Substitutions in a nanobody against a PIN domain nuclease

The target is a PIN domain nuclease from Pseudomonadota.

Target sequence: MDMRYVPDTNALIYLLDNRLAQPFPPGQYGYSVITEIELLSWPKMQPQTEGHCRDLLATMHRIELDAPIRETTITLRREHRLKLPDALIAACAIHFDAILLTNDQRLSNIPDLHCQPLELKSA

Starting nanobody, numbered sequentially rather than by an antibody scheme: EVQLQASGGGFVQPGGSLRLSCAASGSSSIIFIVGWFRQAPGKEREFVSAINLAIAGDSYYADSVKGRFTISRDNSKNTVYLQMNSLRAEDTATYYCAPLKSMSNPGDVDYWGQGTQVTVSS

This is the structural model for those sequences.
């Protein structure tokens, strides 16, 4: 599996809300099932945007919550006091040695987690 | 409902070039995939090219236009372009752009806007 990037939920919301200055970088993408749930339950999502979102996610690898990811999530919550969604998404990125696309600077102190910020449009 | 409008068509000689533009009309909705299609008189609408606006470097071409047409985007203007070079008589058609639901089913379009006429004739 050559997964390069895992976006967090906010990264996908910025994309859906046309707030990114640049598209996502080229490469293979994975997403956590928690990101899928959070994104598709977003109250501001329009029906046609939901369809495009599902089509976009279909081009990415859906990361399941298997035992290794769950154990890493537990460790991250204990050691870094992360909220559950943040810990799950970080664990997914760590598991695949992928870059987490996130603007959450609190995640920069986590060993083995490689973060890349997203440039937002002015305004 | 987001509607995409194609423009930039015209009359051109074989071997010539045109650049078509595709822009959103009166909407703030997000579009992740834009496709170009064309329809010649008496023929079915056919896929030409598509670009994924979510992920950089992700574009596709029908075999009949590979190497001659280039799809691109301008992030500052929210506009998609189709640069058509080395035009041939068989490229004569009405060209349409539309939001796509999937790269795997490019003909699955919910709504077609107005097209722009491209006529290639000596």
């Amino acid at each position: 599996m050559d997964m390069r990037y895992v976006p967090d939920t906010n990264a996908l919301i910025y994309l859906l809300d046309n707030r990114l200055a640049q598209p996502f970088p080229p490469g293979q993408y994975g997403y956590s099932v928690i990101t899928e749930i959070e994104l598709l339950s977003w109250p501001k999502m329009q029906p046609q945007t939901e369809g495009h979102c599902r089509d976009l996610l279909a081009t990415m690898h859906r990361i399941e919550l298997d035992a290794p990811i769950r154990e890493t999530t537990i460790t991250l919550r204990r050691e870094h006091r992360l909220k559950l969604p943040d810990a799950l998404i970080a664990a997914c990125a760590i598991h695949f040695d992928a870059i987490l696309l996130t603007n959450d600077q609190r995640l920069s102190n986590i060993p083995d987690l490689h973060c890349q910020p997203l440039e937002l449009k002015s305004a | 409902e987001v509607q995409l409008q194609a423009s930039g068509g015209g009359f051109v000689q074989p071997g010539g070039s045109l650049r078509l533009s595709c822009a959103a009309s009166g909407s703030s909705s997000i579009i992740f995939i834009v496709g170009w299609f064309r329809q010649a008189p008496g023929k079915e609408r056919e896929f030409v090219s598509a670009i994924n606006l979510a992920i950089a470097g992700d574009s596709y071409y029908a075999d009949s236009v590979k190497g001659r047409f280039t799809i691109s985007r301008d992030n500052s203007k929210n506009t998609v372009y189709l640069q058509m070079n080395s035009l041939r008589a068989e490229d004569t058609a009405t060209y349409y752009c539309a939001p796509l639901k999937s790269m795997s089913n490019p003909g699955d379009v919910d709504y077609w806007g107005q097209g722009t006429q491209v006529t290639v004739s000596s």

All structures and binding effects described here were predicted by computer, not measured in experiments.

1. The first variant combined Phe32→Gln in CDR1 with Lys101→Tyr in CDR3, and the calculation disfavored it. Phe32 had packed against the target's Leu15, Leu16 and His52, whereas Lys101 only grazed target Asp55. The variant could not be placed reliably. A polar amide is probably a poor partner for those leucines, although either substitution could have been responsible.

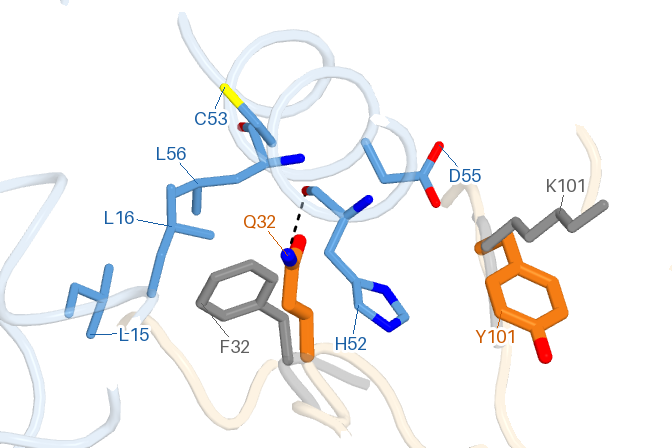
Phe32→Gln and Lys101→Tyr near target Leu15, Leu16, His52 and Asp55, with old side chains gray, new ones orange and target residues blue. Throughout, dashed lines are the polar contacts of just the one model drawn; the text goes by what most predictions agree on, which may be fewer bonds.

2. With Ser28→Tyr in CDR1 and Ala56→Met in CDR2, the modelled interface improved. Position 28 made no lasting contact before or after. Met56 kept alanine's backbone hydrogen bond to target Phe24 and added packing against Gln22, Pro23 and Pro26. A flexible, nonpolar side chain suits such a proline-rich loop, which may explain the gain, though it was not tested alone. Both substitutions entered the baseline, the best design so far.

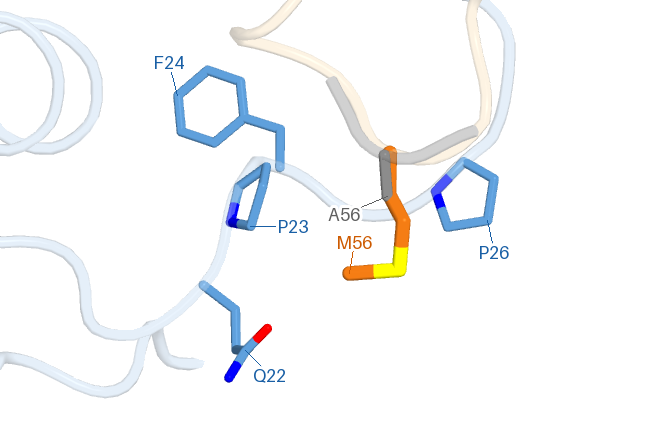
Ala56→Met beside target Gln22, Pro23, Phe24 and Pro26.

3. Ile33→Asp in CDR1 and Leu100→Ile in CDR3 had a strongly negative predicted effect. Both original residues lay lightly against target Asp55, and Ile33 also brushed Thr59. No dependable binding geometry emerged. The new carboxylate may have been repelled by target Asp55, or the substitutions may have unsettled the nanobody's loops.

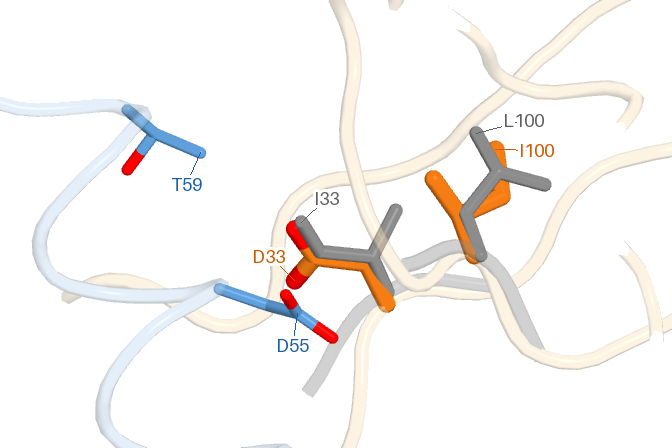
Ile33→Asp and Leu100→Ile near target Asp55 and Thr59, with the variant overlaid on the baseline pose.

4. Asn52→His in CDR2, paired with Leu100→Asn, was heavily disfavored. The nanobody's Asn52 had hydrogen-bonded to target Thr59, while Leu100 had only a marginal contact with target Asp55. A bulkier imidazole may not reproduce the amide's bonding geometry, but the variant's position was too uncertain to show this.

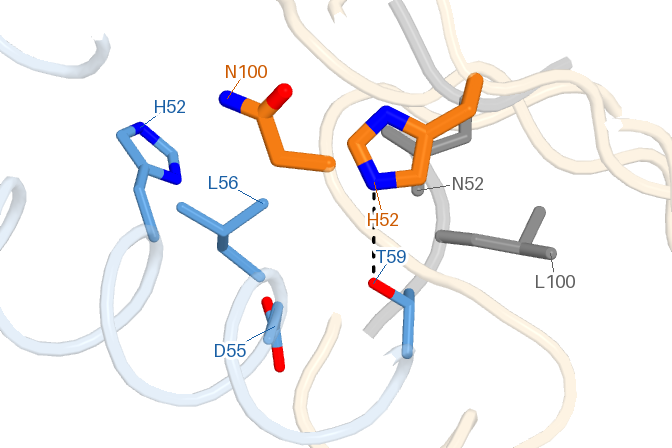
Asn52→His and Leu100→Asn near target His52, Asp55, Leu56 and Thr59.

5. The next variant carried Ile30→Gln in CDR1 and Ala54→Val in CDR2. Its modelled interface deteriorated sharply. Ile30 had rested on target Leu16, and Ala54 had nestled against target Leu15 and Leu56 while bonding backbone to backbone with Phe24. No trustworthy pose remained. Glutamine gives up hydrophobic surface, and branched valine could crowd a place where the backbones approach closely.

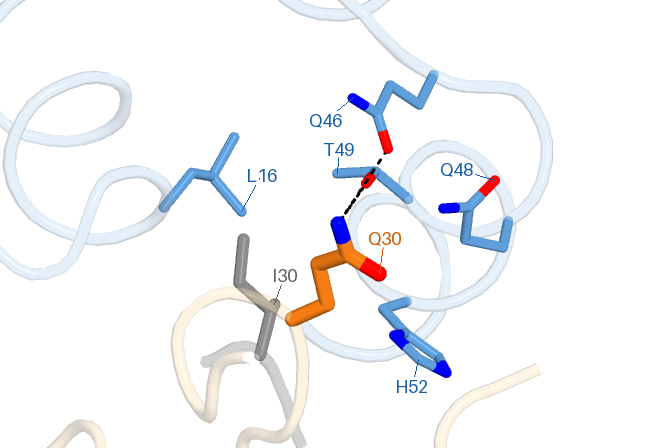
Ile30→Gln near target Leu16, Gln46, Gln48, Thr49 and His52.

6. When Ala54→Val was combined with Phe32→Leu, the predicted effect was negative. In the baseline, Phe32 covered target Leu15, Leu16, His52 and Leu56, sharing part of that surface with Ala54. The variant found no convincing placement. Both new side chains were hydrophobic, so shape may have mattered as much as polarity. The baseline kept Met56 and Tyr28 as its only changes.

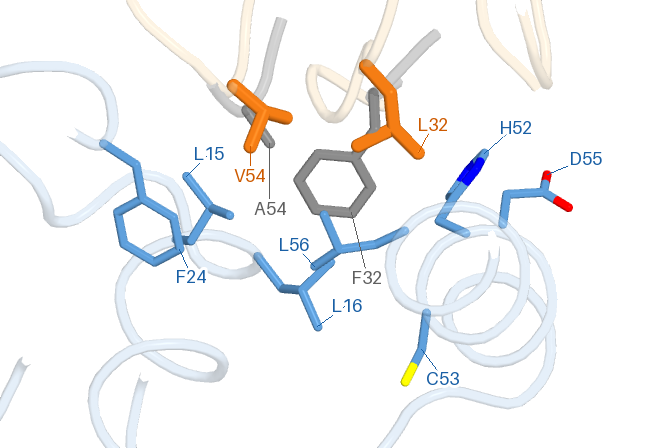
Ala54→Val and Phe32→Leu near target Leu15, Leu16, Phe24, His52 and Leu56.

7. Ile30→Tyr together with Leu53→Val in CDR2 was favored by the calculation. Tyr30 exchanged isoleucine's contact with target Leu16 for packing on Gln48, Thr49 and His52, plus a hydrogen bond to Gln48. Val53, like the leucine before it, merely skimmed target Pro23. The nanobody's Phe32 lost its packing on target His52, and Ile33 gained packing on target Thr59. Tyrosine's broad ring and hydroxyl plausibly suited this polar stretch of helix. Both substitutions were carried forward.

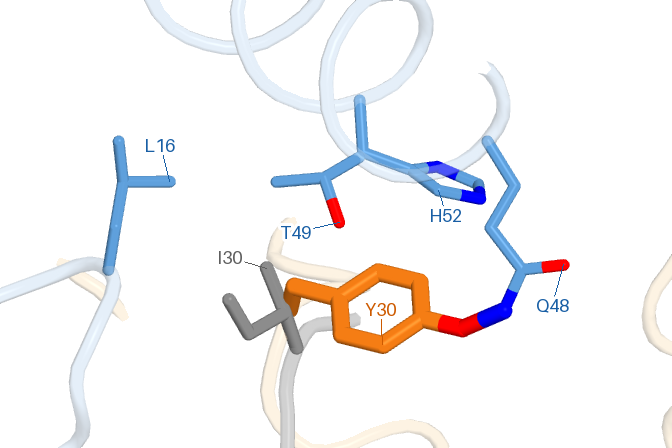
Ile30→Tyr near target Leu16, Gln48, Thr49 and His52.

8. Tyr30→Phe and Phe32→Ser came next, and the modelled interface improved. The pose shifted: Phe30 settled on target Leu15, Leu16, His52 and Leu56, taking over the leucines that Phe32 had covered, while Ser32 only grazed Leu56. Tyr28 now packed on target Asn18, Ser29 hydrogen-bonded to target Thr49, and Ile55 reached target Phe24. Ile33's packing on target Asp55 and Thr59 disappeared, as did Asn52's bond to Thr59. The substitutions probably cooperated, with serine vacating room for a ring that no longer had a hydroxyl to bury. This variant became the baseline.

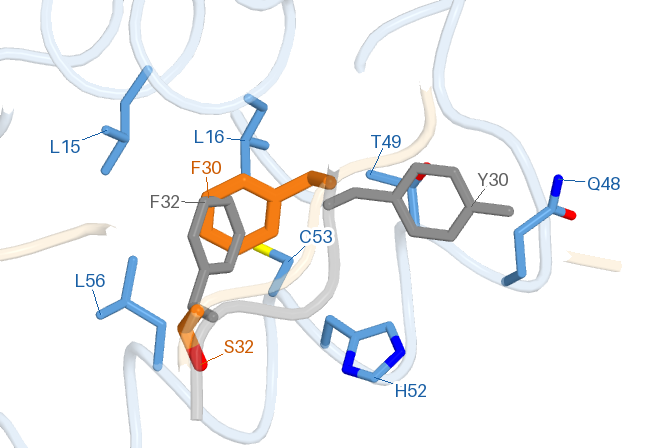
Tyr30→Phe and Phe32→Ser near target Leu15, Leu16, Gln48, Thr49, His52 and Leu56.

9. The calculation strongly disfavored Tyr28→Phe with Ser32→Tyr. Tyr32 packed on target Asp55, Leu56 and Thr59, well beyond serine's reach, but Phe28 did not hold the contact with target Asn18. In CDR2, Ile55 lost its packing on target Phe24 and Met56 its packing on target Gln22. A large ring at position 32 may have tilted the nanobody, showing how new local contacts can come at a cost elsewhere.

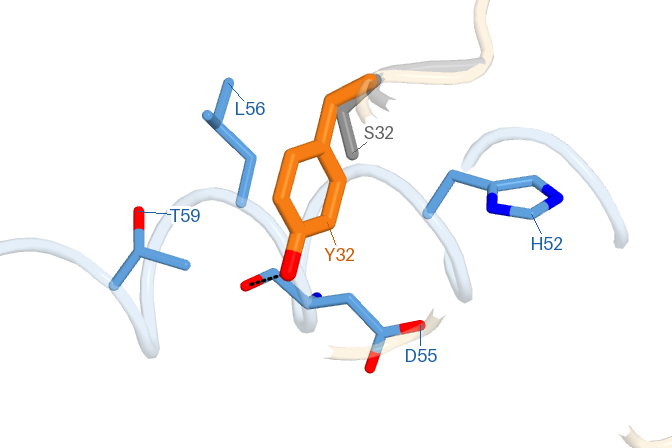
Ser32→Tyr near target His52, Asp55, Leu56 and Thr59.

10. For Tyr28→Gln and Ser29→Thr, both in CDR1, the predicted effect was strongly negative. Gln28 had no stable partner in place of target Asn18. Thr29 lost serine's hydrogen bond to target Thr49 and only brushed Gln48 and His52, perhaps because its extra methyl group reoriented the hydroxyl. Farther away, Met56 let go of target Gln22, and framework Asn75 lost its bond to the backbone of target Ala21.

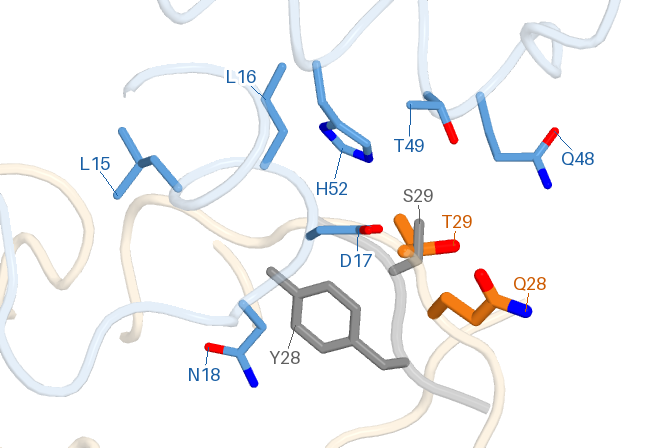
Tyr28→Gln and Ser29→Thr near target Leu16, Asn18, Gln48, Thr49 and His52.

11. Under Tyr28→Met and Phe30→Tyr, the modelled interface deteriorated greatly. Tyr28 had leaned on target Asn18 and Phe30 on the leucine patch, and without them the binding mode was uncertain. Tyrosine had been acceptable at position 30 when it faced target Gln48 and Phe32 covered the leucines. In the shifted pose, its hydroxyl may have met less hospitable surroundings.

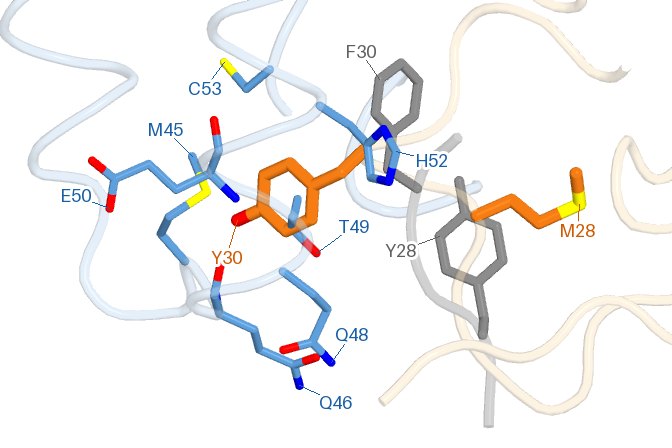
Phe30→Tyr and Tyr28→Met near target Gln48, Thr49, His52 and Cys53, with the variant overlaid on the baseline pose.

12. Ser29→Thr with Val53→Asp was disfavored by a wide margin. Ser29 had bonded to target Thr49, and Val53 had sat just within reach of target Pro23. No reliable complex was predicted. Threonine may again have disrupted the bond, and aspartate would have put a charge beside a nonpolar loop, but these effects could not be separated.

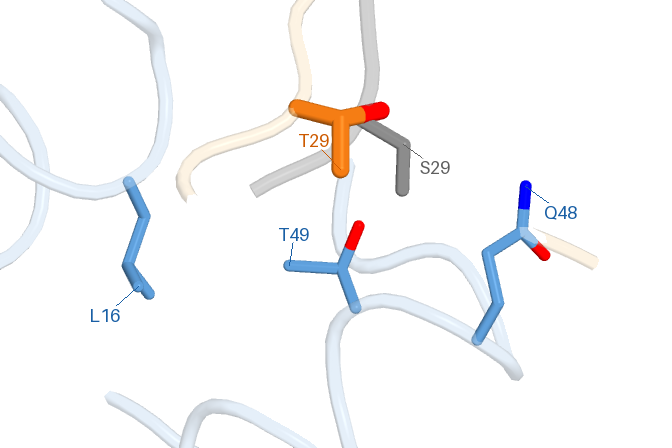
Ser29→Thr near target Leu16, Gln48 and Thr49, with the variant overlaid on the baseline pose.

13. Phe30→Gln and the CDR2 substitution Ile55→Met produced a large negative effect in the prediction. They replaced both the ring on the leucine patch and the isoleucine packed against target Phe24, Tyr29 and Leu56, and the resulting pose was unreliable. Glutamine is probably too polar for the patch, while flexible methionine may fill a recess less snugly than isoleucine.

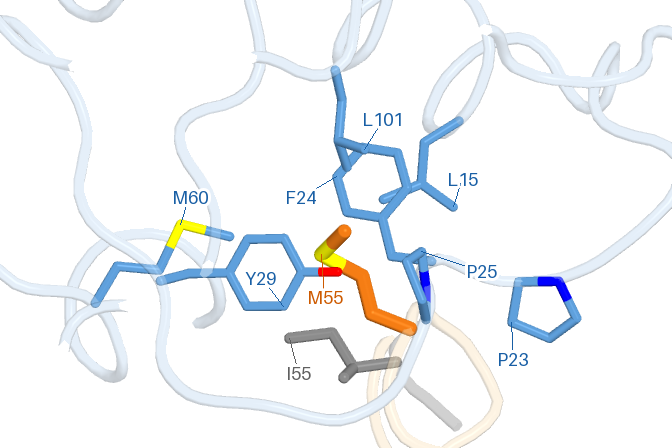
Ile55→Met near target Leu15, Phe24, Tyr29 and Met60, with the variant overlaid on the baseline pose.

14. Replacing both CDR1 rings, through Tyr28→Glu and Phe30→Leu, made the modelled interface deteriorate severely. The nanobody had no well-defined position on the target. Leucine preserved hydrophobicity but perhaps lacked the flat face needed to span the target's leucines and His52. Glutamate also brought a negative charge to a position that had contacted target Asn18, next to Asp17.

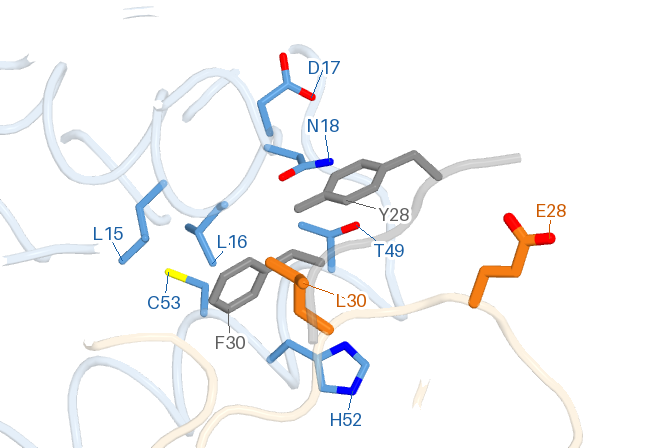
Phe30→Leu and Tyr28→Glu near target Leu15, Leu16, Asp17, Asn18 and His52.

15. A variant with Tyr28→Thr and Phe30→Tyr was strongly disfavored. Its placement was too doubtful for new contacts to be read. Threonine may have been too short to replace the ring's packing on target Asn18, and position 30 again carried a hydroxyl toward a largely nonpolar surface.

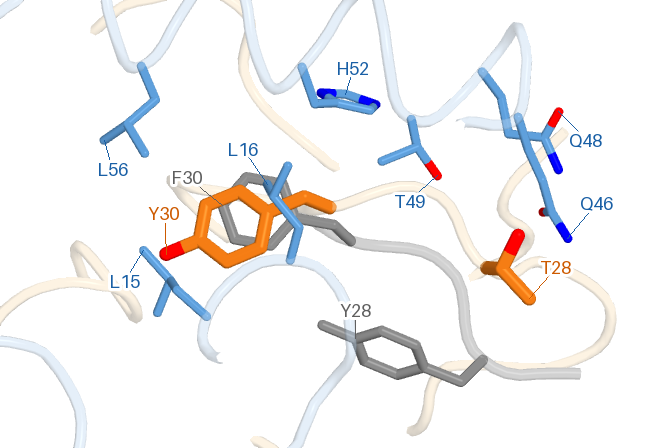
Phe30→Tyr and Tyr28→Thr near target Leu15, Leu16, Gln48, His52 and Leu56, with the variant overlaid on the baseline pose.

16. With Tyr28→Ser and Phe30→Tyr, the predicted effect was strongly negative. Ser28 scarcely reached target Asn18, and Tyr30 kept target Leu15, Leu16 and His52 but not Leu56. Ser29's bond to target Thr49 vanished, along with the packing of Ile55 on target Leu56 and of Met56 on target Gln22. New contacts from Met56 to target Pro25 and framework Arg73 to target Pro23 did not compensate. The hydroxyl may have prevented the ring from seating fully, although Tyr28 was lost at the same time.

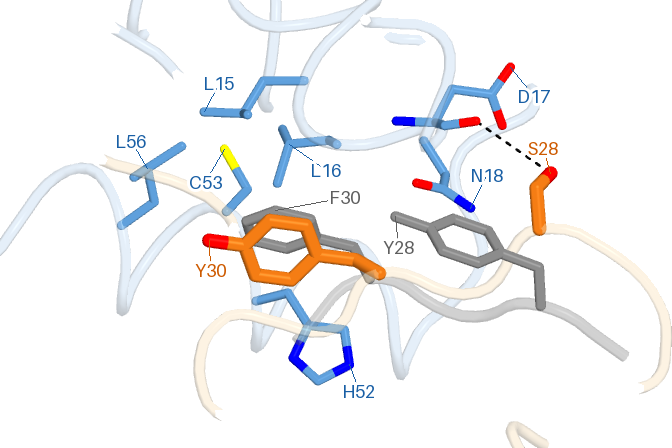
Phe30→Tyr and Tyr28→Ser near target Leu15, Leu16, Asn18, His52 and Leu56.

17. After Ile31→Met in CDR1 and Pro99→Thr in CDR3, the modelled interface deteriorated considerably. Ile31 had packed on target His52 and Pro99 had grazed it, but neither replacement kept a consistent contact. Tyr28, Ser29 and Met56 also lost their respective contacts with target Asn18, Thr49 and Gln22. Branched isoleucine and rigid proline may have helped hold the loops in shape.

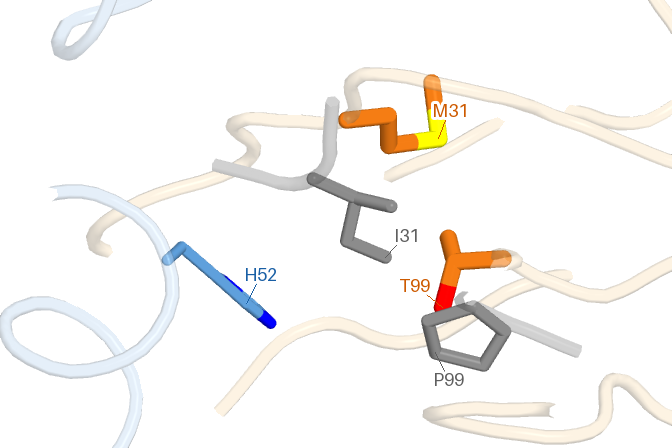
Ile31→Met and Pro99→Thr beside target His52.

18. Ala54→Tyr and Pro99→Tyr were heavily disfavored by the calculation. Ala54 had packed on target Leu15 while its backbone bonded to Phe24, and Pro99 had lain at the edge of target His52. The variant gave no credible pose. As with valine earlier, a larger side chain at position 54 may have kept the backbones apart.

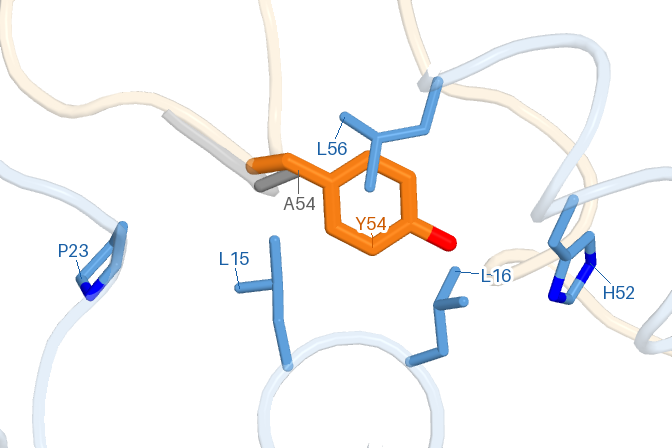
Ala54→Tyr near target Leu15, Leu16, Pro23, His52 and Leu56.

The best design was variant 8, carrying Ser28→Tyr, Ile30→Phe, Phe32→Ser, Leu53→Val and Ala56→Met. The calculation strongly favored it over the starting nanobody, although confidence in its modelled interface was only moderate.

Final sequence: EVQLQASGGGFVQPGGSLRLSCAASGSYSFISIVGWFRQAPGKEREFVSAINVAIMGDSYYADSVKGRFTISRDNSKNTVYLQMNSLRAEDTATYYCAPLKSMSNPGDVDYWGQGTQVTVSS

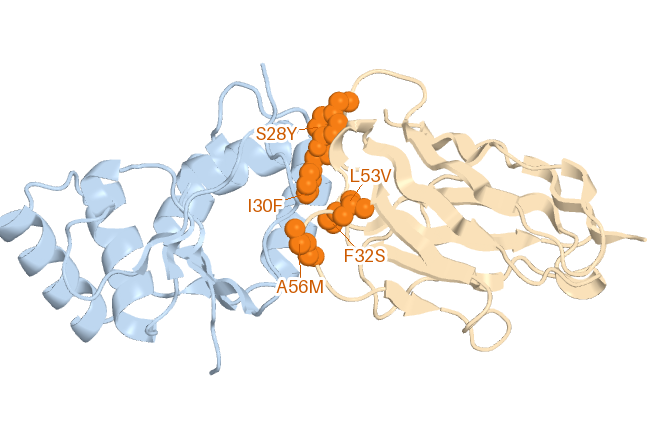
The final complex, with the target pale blue, the nanobody pale orange and side chains that differ from the start shown as orange spheres.

For this target, the predictions favor an aromatic ring on the patch formed by its Leu15, Leu16, His52 and Leu56. The best arrangement supplied it from the nanobody's Phe30, with a small serine at position 32. Around the ring, Tyr28 packed on target Asn18, Ser29 hydrogen-bonded to target Thr49, and Ile31 rested on target His52.

In CDR2, the predictions favor small Ala54 and long, nonpolar Met56, both bonded to the backbone of target Phe24, with the methionine lying along target Gln22, Pro23 and Pro26. Between them, hydrophobic Ile55 met target Phe24, Tyr29 and Leu56. At the margins, framework Asn75 bonded to the backbone of target Leu20 and Ala21 and, through its own backbone, to Lys121, while Lys101 packed on target Asp55.

In this pose, the calculations argue against polar or nonaromatic side chains at nanobody position 30, bulk at 32 or 54, threonine at 29, and replacing Tyr28, Ile31 or Pro99. Because every variant changed two residues, these preferences are inferences from pairs rather than isolated effects.